Researcher: A phenylalanine sits beside a tyrosine and a glycine on one helix of our target, a four helix bundle protein from unclassified Chitinophagaceae.

The target sequence is MNDNKPYQSFTELTVWQVARALKNEVYELAKRLPADERFRLADQLIRASRSICANIAEGHGRYTYKEQSHFCIQARGSLSEVQNHLIDVMDCKYLSKEEISSIESKVDDTGKLLNGYITFLRNNINNKE

The starting nanobody is QVQLQESGGGLVQAGGSLRLSCAASGRTSSIQIVGWFRQAPGKEREFVAAILLSVSFTKYVDSVKGRFTISRDNSKNTVYLEMNSLKPEDTAVYYCGANRNVFINIERIDNVDYWGQGTQVTVSS

Backbone model:
């Protein structure tokens, strides 16, 4: 692809693919919560994790690196919400630390890739002028 | 400058196993993704598997899922492809490829920054 054209589909972005794996695992975890939480903590987890992927996808559809970076920063905020809700899962004793360790690893990995992608986008803002 | 060298190819009977290695040398700290690709005679090079070096993420083409495993040795700058339950259709020259940019999909051959020279895998029936 050349400098004047958008990337192909957002589904080809590695950061989106990693975030998608996290979102899918969060969905499975949310189904393990008590029925009383279906429209509360489970709903919040599902929405926050889906928002990570949605913001990355929306940023990819934008023209400038500045706009793309803005949406990726929003995705990072949603990742923090997932982290918060996972703490709530443990505080309520719905699942143990061991039971959520895989998801916590994916949160960390997604965070690393998001931070790197944001830095990459910011470093390229002036190069696209 | 990065050099990639594949090894571990050979002749194997259907149902057998092989382990390919991709050793990286040079400015290897710049590599973010390593992938395996294959090219059968008369066909285009196709994606097989990839591993991200900074996080725990792997990806496979559907035809090899459950049979092939990509992994790495952090101490040796080496990525492996463990191939089990091999079929004659897996016969190809296998290439490793590396990309400096973790954000671009390396499933596309056009995105690969560095290629190895390839190793032949032949699966006989």
């Amino acid at each position: 692809m050349n400098d004047n054209k958008p990337y192909q589909s957002f589904t080809e972005l590695t950061v989106w693919q990693v975030a998608r794996a996290l979102k899918n695992e969060v969905y499975e975890l949310a189904k393990r919560l008590p029925a009383d939480e279906r429209f509360r903590l489970a709903d919040q987890l599902i929405r926050a994790s889906r928002s990570i992927c949605a913001n990355i996808a929306e940023g990819h559809g934008r023209y400038t690196y500045k706009e793309q970076s803005h949406f990726c920063i929003q995705a990072r905020g949603s990742l923090s919400e997932v982290q918060n809700h996972l703490i709530d899962v443990m505080d309520c004793k719905y699942l143990s630390k061991e039971e959520i360790s895989s998801i916590e690893s994916k949160v960390d990995d997604t965070g690393k890739l998001l931070n790197g992608y944001i830095t990459f986008l910011r470093n390229n803002i002036n190069n696209k002028e | 400058q990065v050099q990639l060298q594949e090894s571990g190819g050979g002749l194997v009977q259907a149902g057998g196993s092989l382990r390919l290695s991709c050793a990286a040398s040079g400015r290897t700290s710049s590599i973010q993704i390593v992938g395996w690709f294959r090219q059968a005679p008369g066909k285009e090079r196709e994606f097989v598997a990839a591993i991200l070096l900074s996080v725990s993420f792997t990806k496979y083409v559907d035809s090899v899922k459950g049979r092939f495993t990509i992994s790495r040795d952090n101490s040796k700058n080496t990525v492996y492809l463990e191939m089990n339950s091999l079929k004659p259709e897996d016969t190809a020259v296998y290439y490793c490829g590396a990309n400096r940019n973790v954000f671009i999909n390396i499933e596309r051959i056009d995105n690969v920054d560095y290629w190895g020279q390839g190793t032949q895998v032949t699966v006989s029936s």

How do they meet?

Modeller: All structures and binding outcomes here are computed, not measured. Numbering is sequential along each chain, without an antibody scheme. In the binder's CDR3, Phe103 lies against target Gly116, Tyr117 and Phe120, while the backbones of Val102 and Asn105 hydrogen-bond to target Thr14 and Glu12, respectively. CDR2 covers target Thr14, Gln17, Val18, Asp109, Lys112 and Leu113.

Researcher: What does V55K+S56H+R108T do?

Modeller: It scores far below the start. Binder Val55 rested against target Asp109, Lys112 and Leu113, Ser56's backbone bonded to that aspartate, and Arg108 was peripheral. A lysine beside target Lys112 may be repelled, but no reliable pose emerges to check this.

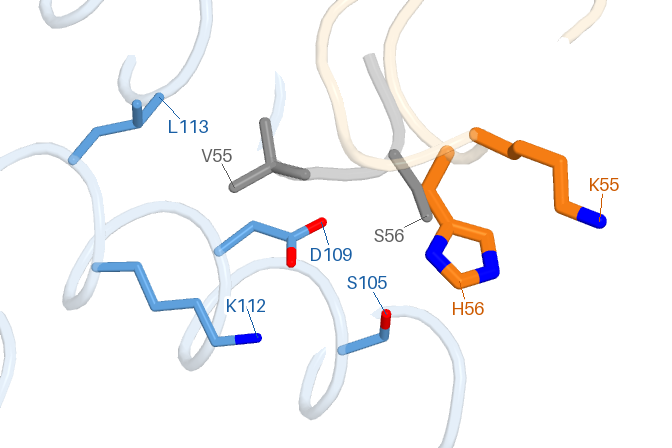
V55K+S56H is overlaid near target Asp109, Lys112 and Leu113, with old side chains gray, new ones orange and target residues blue. Here and below, any dashes link polar atoms that lie close in one sampled model; the description keeps to bonds found in a majority of the models.

Researcher: And V55I+I104K?

Modeller: The calculation disfavors it. Isoleucine enlarges binder Val55, and lysine adds charge where binder Ile104 grazed target Glu12 and Thr14. The variant's placement is uncertain, and neither change can be singled out.

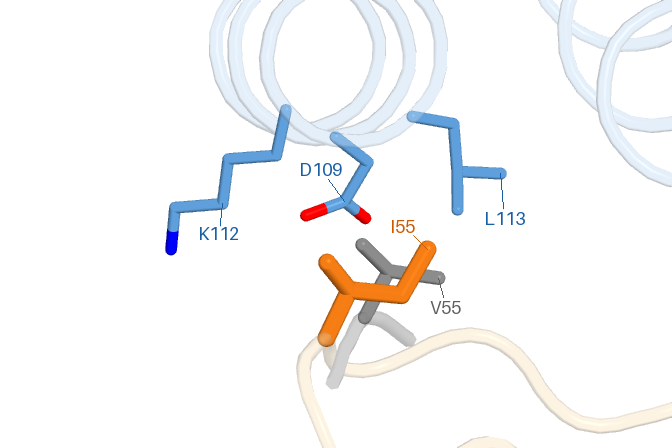
V55I is shown with target Asp109, Lys112 and Leu113.

Researcher: What about V55P+F57M+V102I?

Modeller: By the model, it is much less likely to bind. Proline may distort CDR2, methionine removes the ring against target Gln17 and Val18, and isoleucine adds bulk beside target Leu113. Without a dependable pose, the cause stays open.

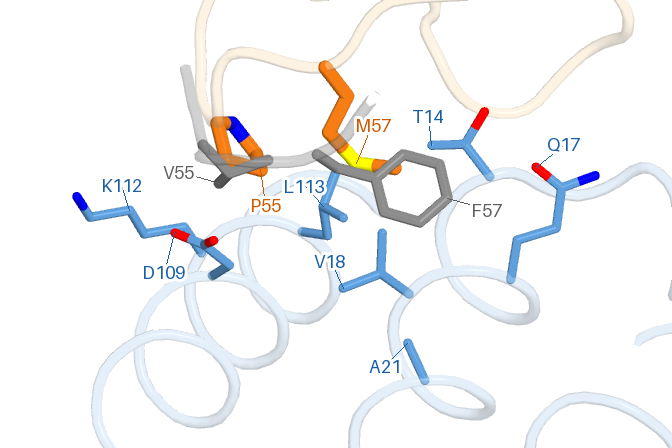
V55P+F57M appears near target Gln17, Val18 and Leu113.

Researcher: How does V55N+K59S+N105R fare?

Modeller: It scores below the start. Binder Val55 turns polar, Lys59 loses the side chain that hydrogen-bonded to target Gln17, and Asn105 grows beside target Glu12. Serine may be too short to keep that bond, though the new arrangement is unresolved.

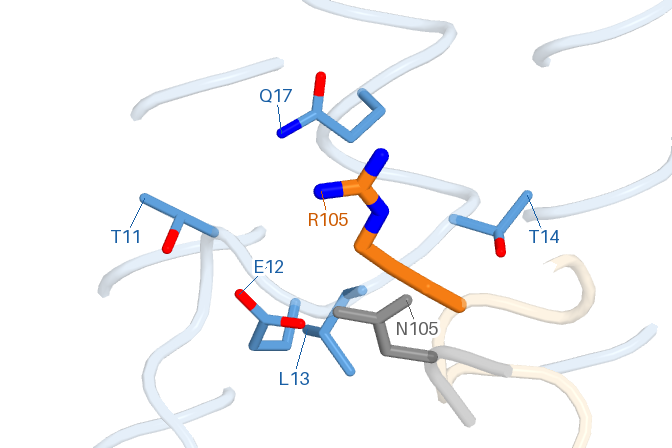
N105R is drawn with target Glu12, Thr14 and Gln17.

Researcher: And L52I+N99M+I106M?

Modeller: The modelled interface improves, making this the incumbent. Binder Met106 settles against target Thr14, whereas Ile106 had no stable contact, and binder Asn111 gains a hydrogen bond to target Lys5. Binder Ile52 touches more lightly than leucine did, and position 99 still has no lasting contact. Methionine's reach may help, but its effect isn't isolated.

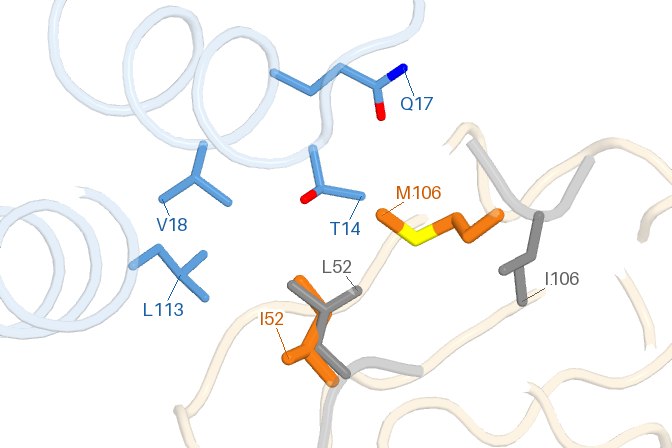
L52I+I106M is shown around target Thr14, Val18 and Leu113.

Researcher: What comes of F57L+F103Y+M106L?

Modeller: It scores far below the incumbent. On the binder, position 57 loses its ring, 106 becomes branched, and 103 gains a hydroxyl that may fit poorly against target Gly116, Tyr117 and Phe120. No trustworthy pose distinguishes these explanations.

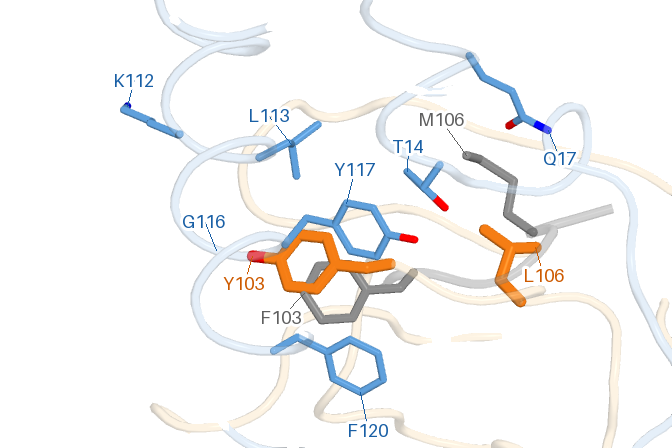
F103Y+M106L appears with target Thr14, Tyr117 and Phe120.

Researcher: And S56L+N105K?

Modeller: This pair is disfavored by the calculation. Binder Leu56 keeps the backbone bond to target Asp109. Binder Lys105 trades a backbone-to-backbone bond with target Glu12 for a salt bridge, and the bond to target Lys5 disappears. The charge pair may be a poor substitute for backbone pairing.

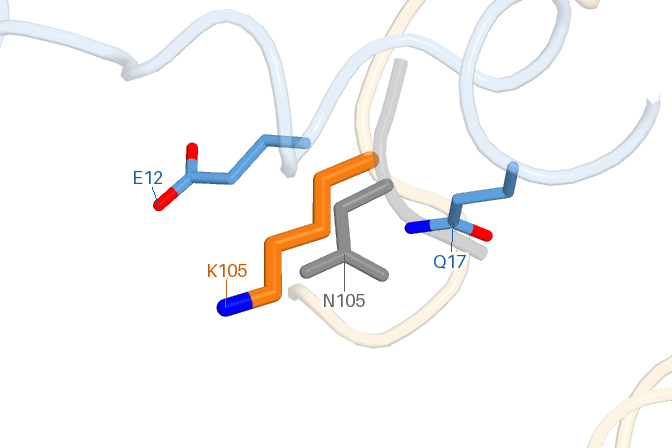
N105K is drawn beside target Glu12 and Gln17.

Researcher: What about I52M+F57L?

Modeller: Binding becomes much less likely, by the model, and no pose is convincing. Binder Ile52 made only glancing contacts, while Phe57 covered target Gln17 and Val18. Each variant replacing that ring fares badly, suggesting its broad face matters, though other changes always accompany its loss.

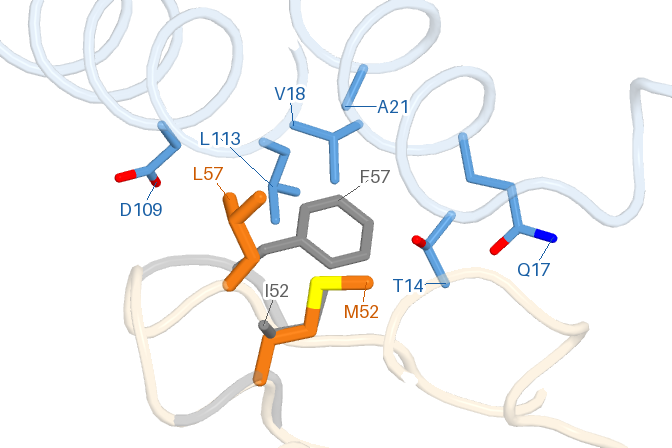
I52M+F57L is overlaid near target Thr14, Gln17 and Val18.

Researcher: How about S54Q+S56N?

Modeller: It scores about level with the incumbent, which stays. Binder Gln54 leans on target Leu113, whereas serine brushed target Lys112, but brings no evident gain. Binder Asn56 retains the bond to target Asp109, as a backbone interaction can.

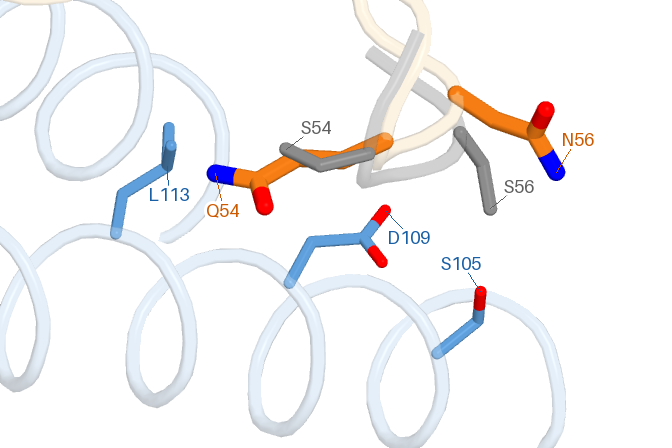
S54Q+S56N is shown with target Asp109 and Leu113.

Researcher: What does I104R do?

Modeller: The calculation favors it, and it is carried forward. Where isoleucine only skimmed the target, binder Arg104 makes a backbone hydrogen bond to target Thr14. Binder Phe103 pairs backbones with that threonine, and binder Asn105 bonds to target Gln17. Binder Phe57's packing on that glutamine is lost, as is the bond to target Lys5. Arginine probably helps by adjusting the loop, since it shows no salt bridge.

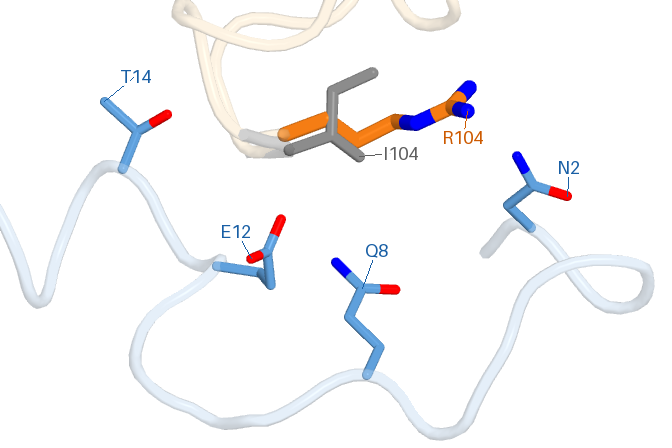
I104R appears near target Glu12 and Thr14.

Researcher: And V55G+F103M?

Modeller: The modelled interface deteriorates sharply. Binder Gly55 gives up valine's packing on target Asp109 and Lys112. Binder Met103 still reaches target Tyr117 and Phe120, but the nanobody shifts and loses its backbone bonds to target Thr14 and Glu12. One or both original side chains may keep the loops aligned.

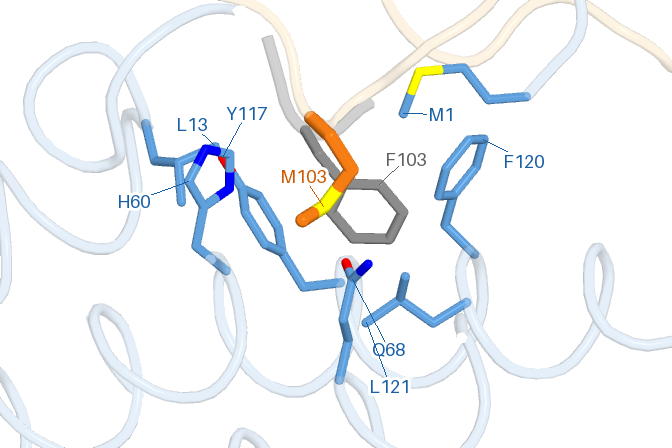
F103M is overlaid near target Tyr117, Phe120 and Leu121.

Researcher: What happens with Q32G+V55I?

Modeller: It scores above the incumbent and replaces it. Binder Ile55 reaches target Val18 as well as Asp109 and Lys112, and binder Val102 and Phe103 gain packing against target Leu113. Hydrogen bonds from binder Arg104 to target Thr14 and binder Asn105 to target Gln17 disappear. Isoleucine plausibly fills space between the helices, but V55I was disfavored alongside I104K, so context matters. Q32G may contribute despite having no steady contact.

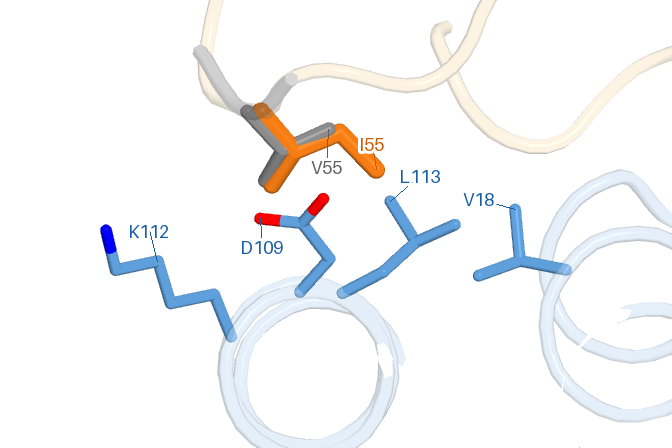
V55I is drawn among target Val18, Asp109 and Lys112.

Researcher: And I52V+I55V+M106I?

Modeller: The calculation strongly disfavors it. Binder Val52 only brushes target Thr14, and binder Val55 no longer reaches target Val18, although Ile106 still lies against the threonine. Binder Val102 and Phe103 lose their packing on target Leu113. Shorter side chains together seem to loosen the fit.

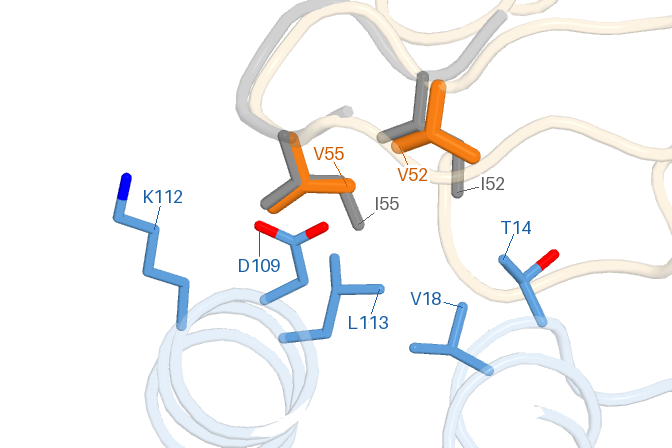
I52V+I55V appears with target Thr14, Val18 and Leu113.

Researcher: What about V102P+I109P?

Modeller: It scores far below the incumbent. Binder Pro102 meets target Phe120 instead of Thr14 and Leu113, and the shifted nanobody loses the contacts of Ile55 and Ser56 with target Asp109. Binder position 109 has no stable contact before or after.

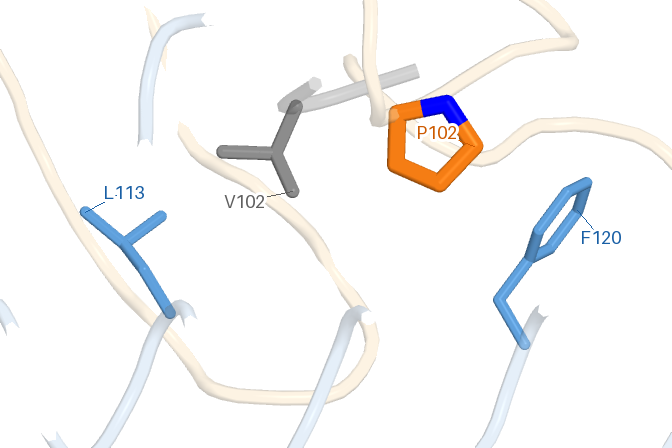
V102P is shown with target Leu113 and Phe120.

Researcher: And V102P alone?

Modeller: The modelled interface deteriorates. The pose again shifts, with the same CDR2 losses, so this change suffices to cause them. Proline restricts the backbone and lacks an amide hydrogen, either of which could cost the bond to target Thr14.

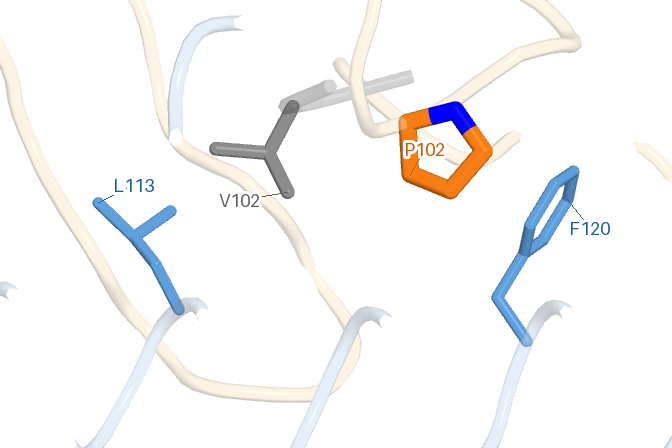
V102P is drawn beside target Leu113 and Phe120.

Researcher: How does V102P+V112Y fare?

Modeller: By the model, it is far less likely to bind than the incumbent. The displacement seen with proline recurs, and binder Tyr112 merely grazes target Lys5, where valine had no steady contact. These contacts don't explain the larger drop.

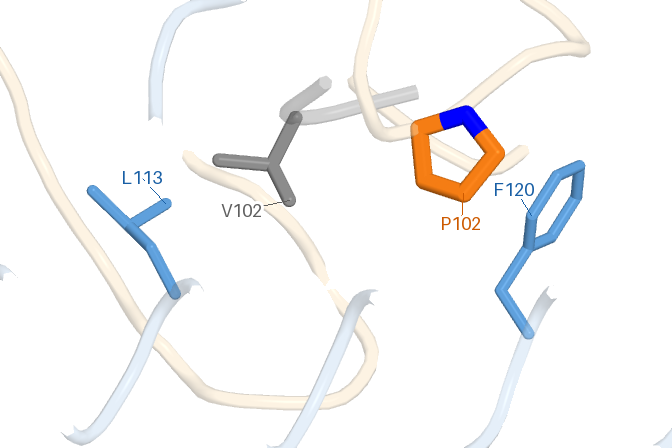
V102P appears near target Leu113 and Phe120.

Researcher: Which design is best overall?

Modeller: The one carrying Q32G+L52I+V55I+N99M+I104R+I106M, which scores far above the start and has a confidently predicted interface.

Its sequence is QVQLQESGGGLVQAGGSLRLSCAASGRTSSIGIVGWFRQAPGKEREFVAAIILSISFTKYVDSVKGRFTISRDNSKNTVYLEMNSLKPEDTAVYYCGAMRNVFRNMERIDNVDYWGQGTQVTVSS

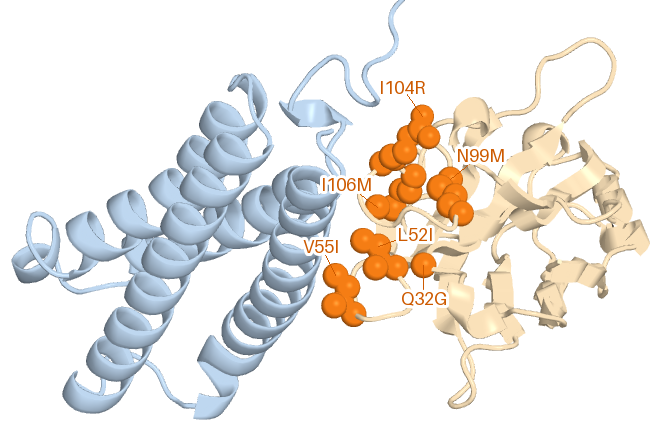
The whole complex shows the target in pale blue and the binder in pale orange, with side chains that differ from the start as orange spheres.

Researcher: What does this target want from a binder?

Modeller: The predictions favor nonpolar packing framed by backbone hydrogen bonds. In the binder's CDR3, that means Phe103's ring against target Leu113, Gly116, Tyr117 and Phe120, with Val102 and Phe103 bonding through their backbones to target Thr14. Arginine is preferred to isoleucine at binder position 104, and flexible Met106 covers the same threonine. Target Glu12 takes backbone pairing from binder Asn105 and a salt bridge from binder Arg108.

In CDR2, they favor branched, nonpolar Ile52 on target Thr14 and Ile55 spanning target Val18, Asp109 and Lys112. Aromatic binder Phe57 covers target Gln17 and Val18, and binder Lys59 hydrogen-bonds to that glutamine. Binder position 56 works through its backbone and appears to tolerate serine or asparagine.

The calculations argue most directly against proline at binder position 102. From combined changes only, they also discourage replacing either interface phenylalanine, shrinking position 55 or making it polar, and putting a long, positive side chain at 105.